A nanobody against a bacterial heme NO-binding domain-containing protein

The surface this nanobody covers on its target, a bacterial heme NO-binding domain-containing protein, is built mainly of helices, with a strand and short loops alongside. It mixes charged, polar and nonpolar side chains.

Target sequence: MKGIVFNLMEEAVSAEFGEETWDRLLDEAGLDGAYTSLGSYDDAEVVRLVEVASRILGIAPQDVLRWFGQRAMPLLVARYPQFFAPHASTRAFLLTLNSLIHPEVRKLYPGATPPVFDFDTSDSDTLVIGYNSARRLCALAEGFMQGAAAHYGQAARLTQPRCMHDGADKCVFHVQFTA

Starting nanobody sequence: QVQLVESGGGLVQAGGSLRLSCAVSGRVSSLDSLGWFRQAPGKEREFVAGINRIGGKTYVADSAKGRFTISRDNAKNSVYLQMDSLKPEDTALYYCAAAQYILPEKWYRPELFDYWGQGTQVTVSS

Predicted structure:
Amino acid sequence: MKGIVFNLMEEAVSAEFGEETWDRLLDEAGLDGAYTSLGSYDDAEVVRLVEVASRILGIAPQDVLRWFGQRAMPLLVARYPQFFAPHASTRAFLLTLNSLIHPEVRKLYPGATPPVFDFDTSDSDTLVIGYNSARRLCALAEGFMQGAAAHYGQAARLTQPRCMHDGADKCVFHVQFTA
Amino acid sequence: QVQLVESGGGLVQAGGSLRLSCAVSGRVSSLDSLGWFRQAPGKEREFVAGINRIGGKTYVADSAKGRFTISRDNAKNSVYLQMDSLKPEDTALYYCAAAQYILPEKWYRPELFDYWGQGTQVTVSS
Repeated sequence: MKGIVFNLMEEAVSAEFGEETWDRLLDEAGLDGAYTSLGSYDDAEVVRLVEVASRILGIAPQDVLRWFGQRAMPLLVARYPQFFAPHASTRAFLLTLNSLIHPEVRKLYPGATPPVFDFDTSDSDTLVIGYNSARRLCALAEGFMQGAAAHYGQAARLTQPRCMHDGADKCVFHVQFTA
Repeated sequence: QVQLVESGGGLVQAGGSLRLSCAVSGRVSSLDSLGWFRQAPGKEREFVAGINRIGGKTYVADSAKGRFTISRDNAKNSVYLQMDSLKPEDTALYYCAAAQYILPEKWYRPELFDYWGQGTQVTVSS
């Protein structure tokens, strides 16, 4: 996991819950918090932070991940407005993830491994999105999509007819956007 | 699957207080944006207050600021609106609303909310 993910998490937690909450997450997870954006860190450190946050907030780990995705997106818009500005809608933005956004992320963060999404665009109202990754971070992907929709002045309505956490071979999202 | 049921409405004299409750059932864990709207006869539905399920950020509309407080109880999947110092102009049908995620500064927009209760009447007599 690239250090920018931890930097975004620190910023999101500090903005919503205060810096002392971030310090508590680090202490209880047994982490020193010395994350640099270009550094590479074990994925287990994200898992530990999510588990501590889940316990402290009394919510499922998937709800923590969804929350993080939602709140991290404005922070990414502030850092990389050029990734978002060319698009007039959330749907248009999401369709560039594999071909434009993720290649640029790999250039900016050497060693980054962003997920590959499958898209079915056959229905203009419902975008079907497949997610399959060794990290099994469906809820984080969901949160990012909801945060992107918020950036474009829309709301994303997601359902998951298939989920890896329910024994499926991948997560499948059906997504509708408001005007 | 998601249902919102409001309660706690009624008749109250001006200066009085009421507490509205909204019981949320179904896939509650996917809902982060929760709020109260109201609609007086002959008027458009207007935002009253909103809250995140996680983080507890709140926003109260200017017409109710300092008088109304929104809160929640995650263990009971419930959202509350404490209404103090009630005025006759607060008379309306009050609705609970929910969505997966809406940017808090956009909570004014009722069209962004996916789920609605049937409403509870609040009547404030002079």

Residues are numbered sequentially along each chain, not by an antibody scheme. Initially, binder Asp32 in CDR1 pairs with target Arg71, binder Arg53 and Ile54 in CDR2 lie around target Asp63, and CDR3 reaches from target Gln70 to the strand at Arg157. All structures and outcomes here come from computation rather than experiment. Each design edits the baseline, the best nanobody so far.

Design 1. With p.Leu103Gly + p.Glu111Asp + p.Asp114Ala, predicted binding improves. In CDR3, Ala114 trades a salt bridge with target Arg157 for a backbone hydrogen bond, Gly103 largely lets go of target Ala150, and residue 111 stays peripheral. Elsewhere, binder Arg27 gains a salt bridge to target Glu142. No edit can be credited alone, and all three enter the baseline.

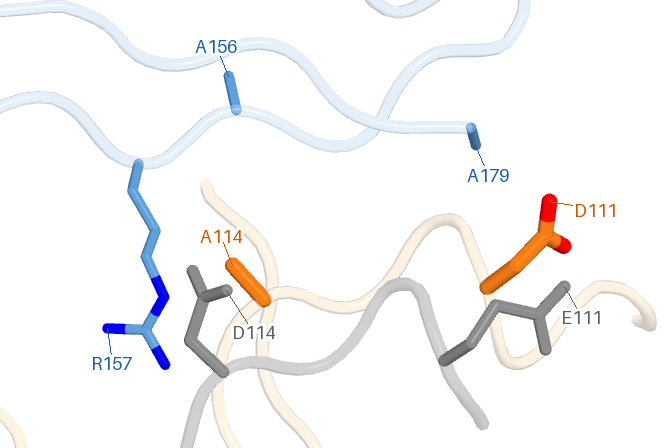
Edits p.Asp114Ala + p.Glu111Asp near target Ala156, Arg157 and Ala179, with old side chains gray, new ones orange and target residues blue. The close-ups each come from a single predicted structure, whose polar contacts are dashed; the description keeps to bonds found in a majority of the models.

Design 2. The edit is p.Ser29Lys, and the predicted hold on the target is looser. The backbone of Ser29, in CDR1, hydrogen-bonds to target Arg66, whereas lysine only grazes that residue and target Asp63. A positive charge may be unwelcome beside the arginine. Serine stays.

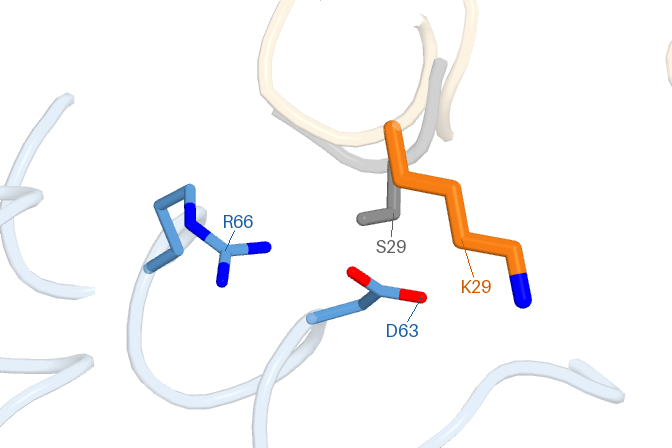
Edit p.Ser29Lys beside target Asp63 and Arg66.

Design 3. The p.Leu112Asn edit seems to hurt predicted binding badly. Leu112 in CDR3 rests against the target loop at Gly153 and Gln154, while asparagine finds no lasting contact. The polar amide probably prefers water to the surface that leucine covers. Leucine stays.

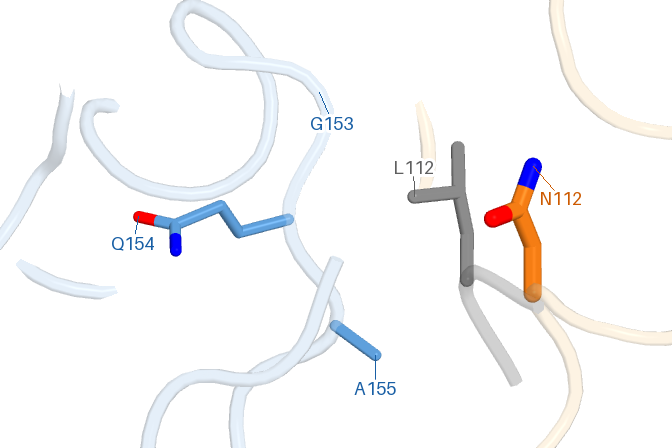
Edit p.Leu112Asn beside target Gly153, Gln154 and Ala155.

Design 4. Against the target, the p.Ile54Arg variant is predicted to perform far worse than the baseline. Binder Ile54 nestles against target Ile59, Asp63 and Trp67; with arginine, the nanobody cannot be placed reliably. This largely nonpolar patch apparently suits a compact hydrocarbon better than a long, charged chain. Isoleucine stays.

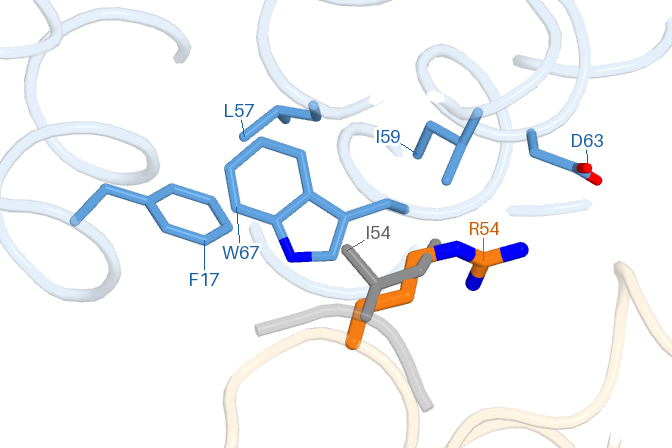
Edit p.Ile54Arg among target Phe17, Leu57, Ile59, Asp63 and Trp67.

Design 5. With p.Ser29Arg, modelled binding weakens. Like lysine, arginine loses the backbone hydrogen bond to target Arg66 and only skims the surface. Both are long and positive, so either bulk or charge could be responsible. The baseline stands.

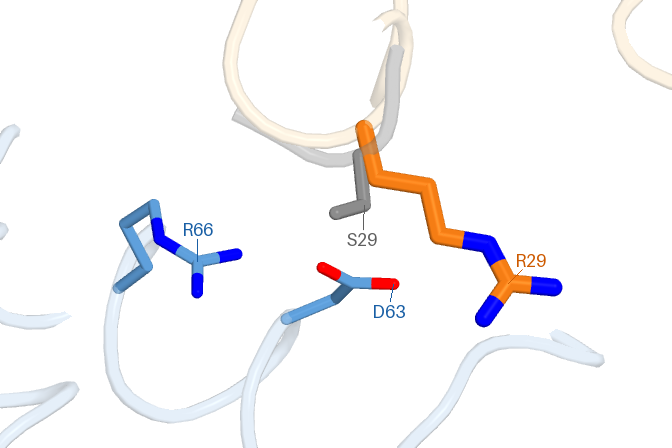
Edit p.Ser29Arg beside target Asp63 and Arg66.

Design 6. The edits are p.Gln100Leu + p.Gly103Leu, and the predicted hold is tighter. In CDR3, residue 100 gives up a backbone hydrogen bond to target Gln70 but extends its packing from target Gln146 to Ala156 and Leu158. The restored Leu103 meets target Pro74. Added nonpolar burial plausibly explains the gain, though the contributions cannot be separated. Both edits join the baseline.

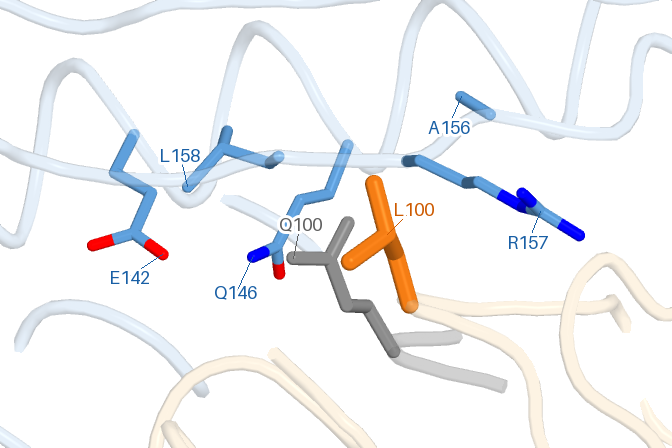
Edit p.Gln100Leu among target Glu142, Gln146, Ala156, Arg157 and Leu158.

Design 7. The p.Leu100Glu + p.Leu103Pro + p.Leu112Arg combination seems to hurt computed binding greatly. Glu100 keeps target Gln146 but loses Ala156 and Leu158, Pro103 lies on target Ala150 instead of Pro74, and Arg112 adds a hydrogen bond to the backbone of target Gly153. New polar bonds apparently fail to repay the loss of the leucines. None of the edits is kept.

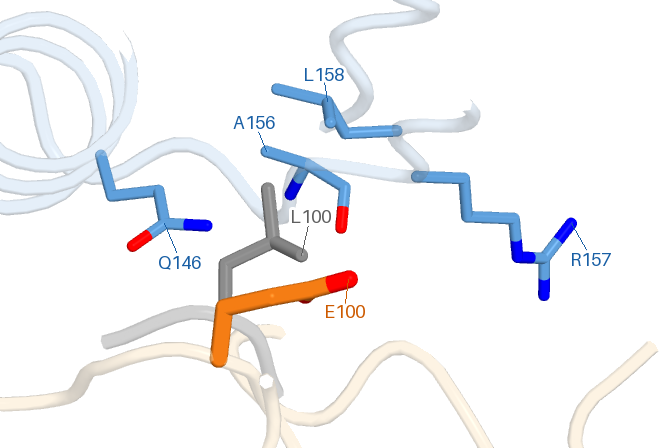
Edit p.Leu100Glu among target Gln146, Ala156, Arg157 and Leu158.

Design 8. Against the target, the p.Asn52Val variant is predicted to outperform the baseline. Either residue at this CDR2 position only brushes target Glu16 and Arg71, so direct contacts do not explain the gain. Binder Ile54 and Leu103 gain packing against target Asp63 and Ala150, respectively, suggesting an indirect effect on how the loops sit. Val52 joins the baseline.

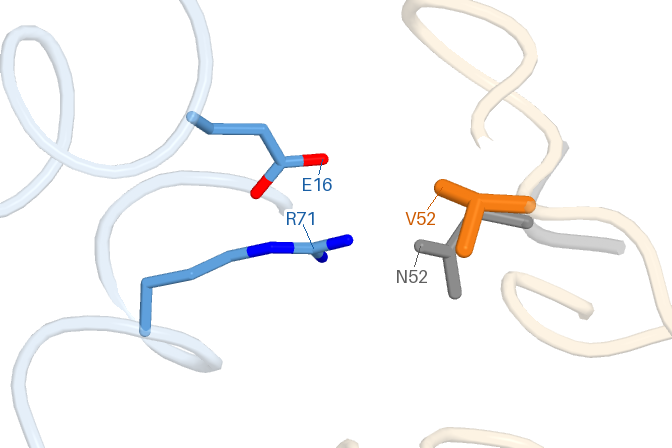
Edit p.Asn52Val near target Glu16 and Arg71.

Design 9. With p.Arg27Ser + p.Ser30Thr + p.Tyr101His, predicted binding weakens. In CDR1, residue 27 loses its salt bridge to target Glu142 and hydrogen bond to target Gln160, while Thr30 gains a backbone hydrogen bond to target Gln146. In CDR3, His101 keeps tyrosine's partners with a smaller ring. The lost arginine contacts are a plausible but unproven cause. The baseline stands.

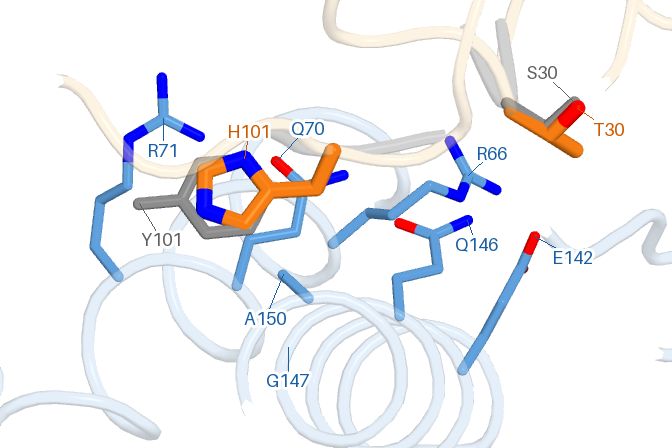
Edits p.Tyr101His + p.Ser30Thr near target Arg66, Gln70, Arg71, Gln146 and Ala150.

Design 10. The edit is p.Tyr101Asp, and the expected hold is much looser. Tyrosine lies across target Gln70, Arg71 and Ala150, whereas the aspartate variant has no dependable binding geometry. A small carboxylate probably cannot replace the broad ring, even near an arginine. Tyrosine stays.

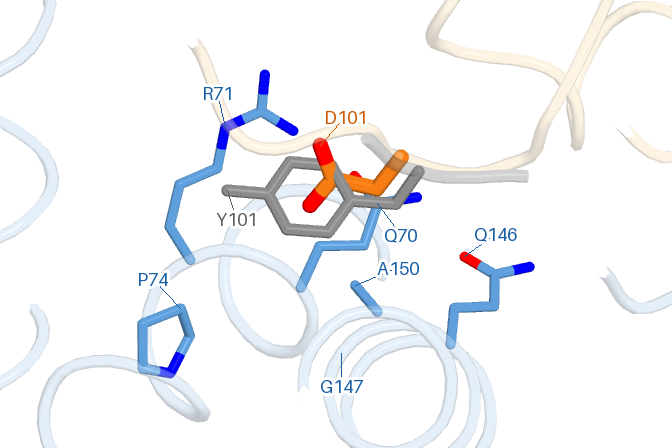
Edit p.Tyr101Asp, laid onto the baseline pose, near target Gln70, Arg71, Pro74 and Ala150.

Design 11. The p.Val52Ser edit seems to hurt modelled binding. Serine also makes little contact, but binder Leu103 loses its packing against target Ala150, and binder Ala114 against target Ala155 and Ala156. Since valine beats both serine and asparagine, a branched, nonpolar residue may support the loops better. Valine stays.

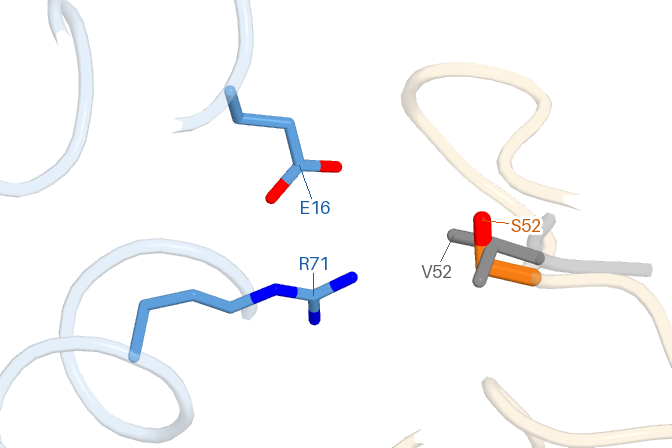
Edit p.Val52Ser near target Glu16 and Arg71.

Design 12. Against the target, the p.Asp32Tyr variant is predicted to fall far below the baseline. Tyrosine hydrogen-bonds to target Asp63 and leans on target Arg66, Gln70 and Gln146, but forfeits the salt bridge to target Arg71. Some CDR3 packing also goes. A well-placed charge pair appears worth more than the broader contact, and aspartate stays.

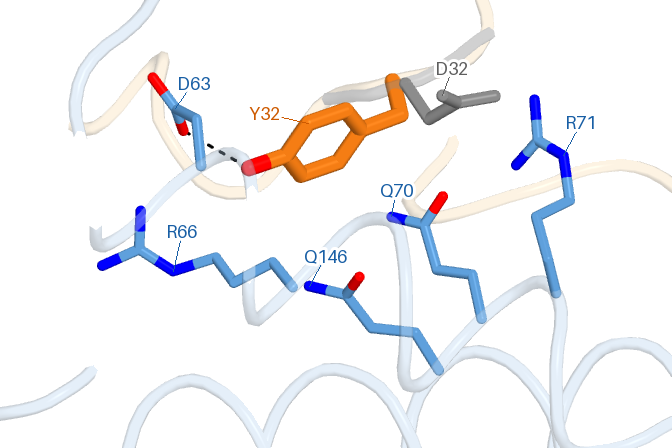
Edit p.Asp32Tyr among target Asp63, Arg66, Gln70, Arg71 and Gln146.

Design 13. With p.Asp111Tyr, predicted binding holds about steady. Aspartate lightly touches target Ala155 and Ala179, and tyrosine is similarly marginal beside target Gly153 and Ala155. This edge position seems to care little about the difference. The baseline keeps aspartate.

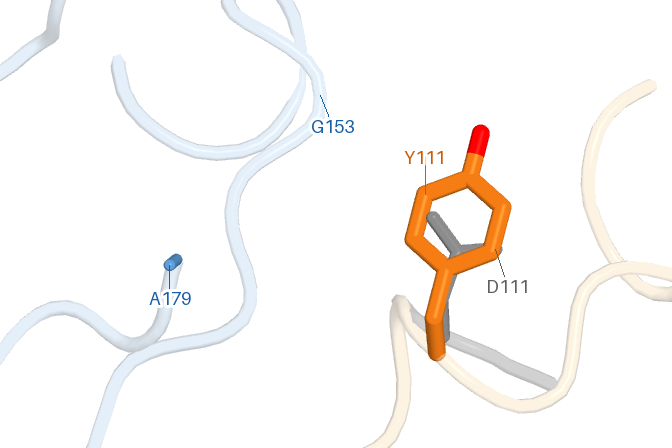
Edit p.Asp111Tyr near target Gly153 and Ala179.

Design 14. The edits are p.Arg27Ile + p.Ala114Glu, and the computed hold is looser. Glu114 gains a salt bridge to target Arg157 and a hydrogen bond to target Thr178, but loses alanine's backbone hydrogen bond and its fit against target Ala155 and Ala156. Ile27 abandons target Glu142 and Gln160. Either edit could be responsible, and neither is kept.

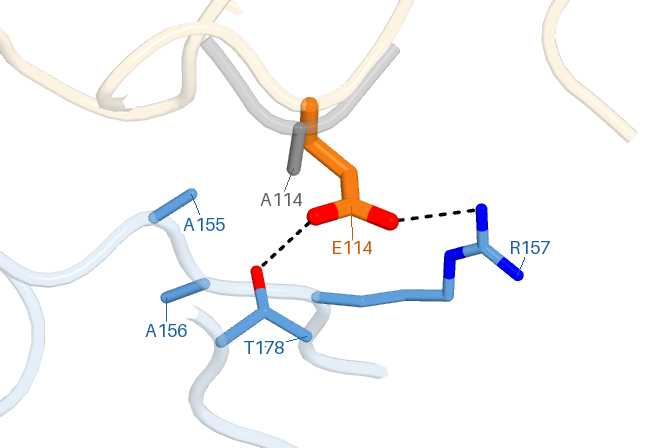
Edit p.Ala114Glu beside target Ala155, Ala156, Arg157 and Thr178.

Design 15. The p.Leu100Gln + p.Lys106Gly + p.Asp111Asn combination seems to hurt predicted binding severely. Gln100 and Asn111 add hydrogen bonds, but residue 100 stops packing against target Gln146 and Ala156, and binder Arg27 loses its partners. Residue 106 has no stable contact either way, though glycine might loosen CDR3. The causes remain entangled, and the baseline stands.

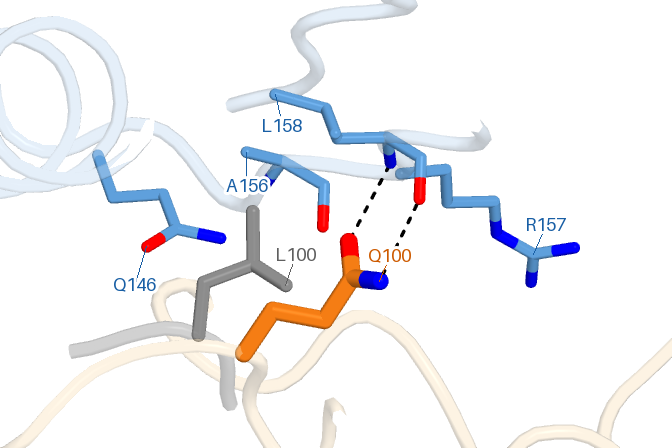
Edit p.Leu100Gln among target Gln146, Ala156, Arg157 and Leu158.

Design 16. Against the target, the p.Val52Asn + p.Leu100Glu + p.Asp111Asn variant is expected to perform far worse than the baseline. Glu100 again loses target Ala156 and Leu158, while binder residues 52 and 111 remain marginal. Placing a charge by a nonpolar patch and undoing the favorable valine probably both contribute. Nothing is carried forward.

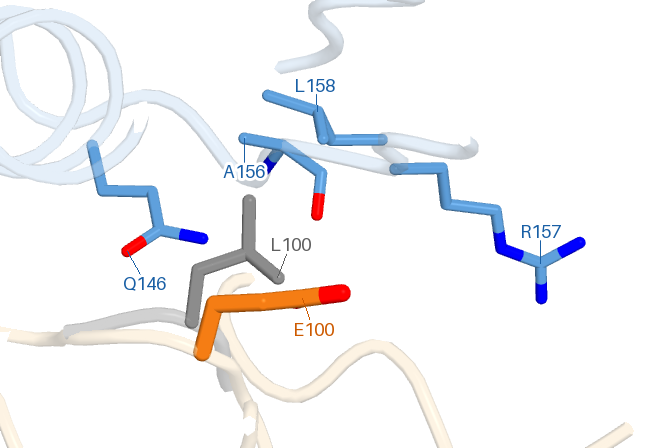
Edit p.Leu100Glu beside target Gln146, Ala156, Arg157 and Leu158.

Design 17. With p.Arg53Tyr + p.Leu100Arg, modelled binding weakens sharply. Tyr53 surrenders the salt bridge to target Asp63 and scarcely reaches target Ile59. Arg100 gains a salt bridge to target Glu142 but leaves target Ala156. The new charge pair apparently cannot offset the combined losses. The baseline stands.

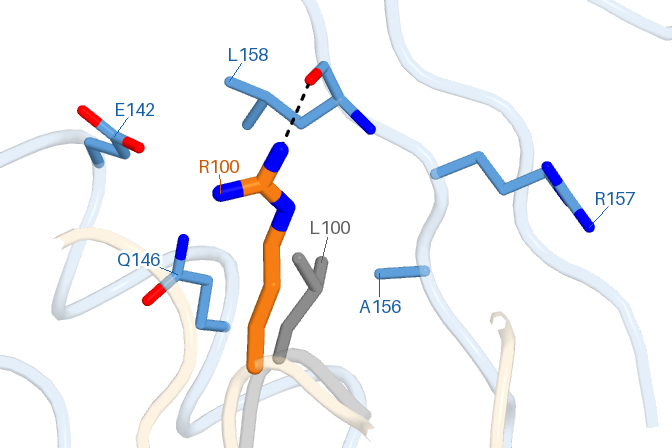
Edit p.Leu100Arg among target Glu142, Gln146, Ala156, Arg157 and Leu158.

Design 18. The edits are p.Asp32Asn + p.Ile54Glu, and the predicted hold is far looser. No reliable complex emerges. Asn32 removes the charge that pairs with target Arg71, and Glu54 would bring a carboxylate to target Ile59, Trp67 and the like-charged Asp63. Both are plausible liabilities, and neither is kept.

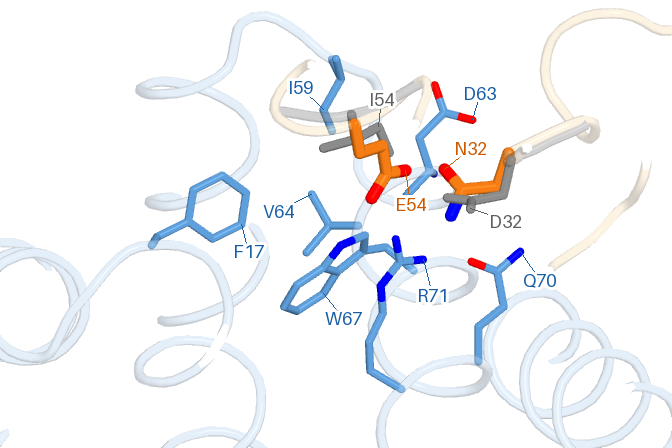
Edits p.Ile54Glu + p.Asp32Asn, laid onto the baseline pose, near target Ile59, Asp63, Trp67 and Arg71.

The best overall is design 8, which differs from the start by p.Asn52Val + p.Gln100Leu + p.Glu111Asp + p.Asp114Ala. Its predicted binding is far better than the starting nanobody's, and its interface is modelled with confidence.

Final nanobody sequence: QVQLVESGGGLVQAGGSLRLSCAVSGRVSSLDSLGWFRQAPGKEREFVAGIVRIGGKTYVADSAKGRFTISRDNAKNSVYLQMDSLKPEDTALYYCAAALYILPEKWYRPDLFAYWGQGTQVTVSS

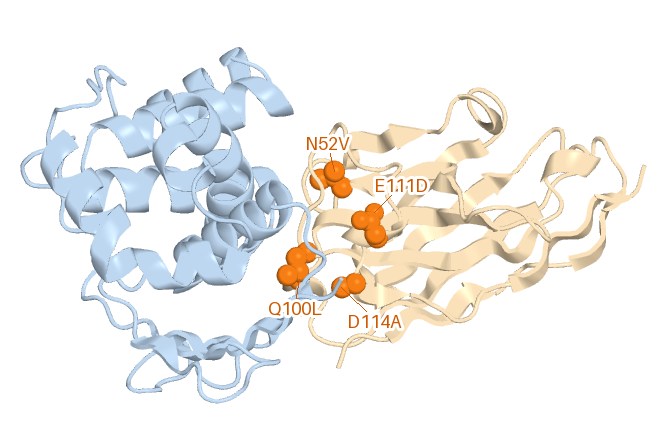
The whole final complex, with the target pale blue, the binder pale orange and side chains that differ from the start as orange spheres.

The predictions favor a binder that combines nonpolar packing with well-placed charges. Single edits give the clearest support for Ile54 against target Ile59 and Trp67, the Tyr101 ring across target Gln70, Arg71 and Ala150, Leu112 on target Gly153, and acidic Asp32 opposite target Arg71. They also favor a small serine at binder position 29 and valine at 52, while 111 accepts aspartate or tyrosine. Combined edits suggest, less firmly, leucines at binder positions 100 and 103, alanine at 114, and arginines at 27 and 53 facing target Glu142 and Asp63. The predictions disfavor long, positive side chains at binder position 29, charged or polar replacements at the nonpolar contacts, and extra contacts bought at the cost of the salt bridge to target Arg71.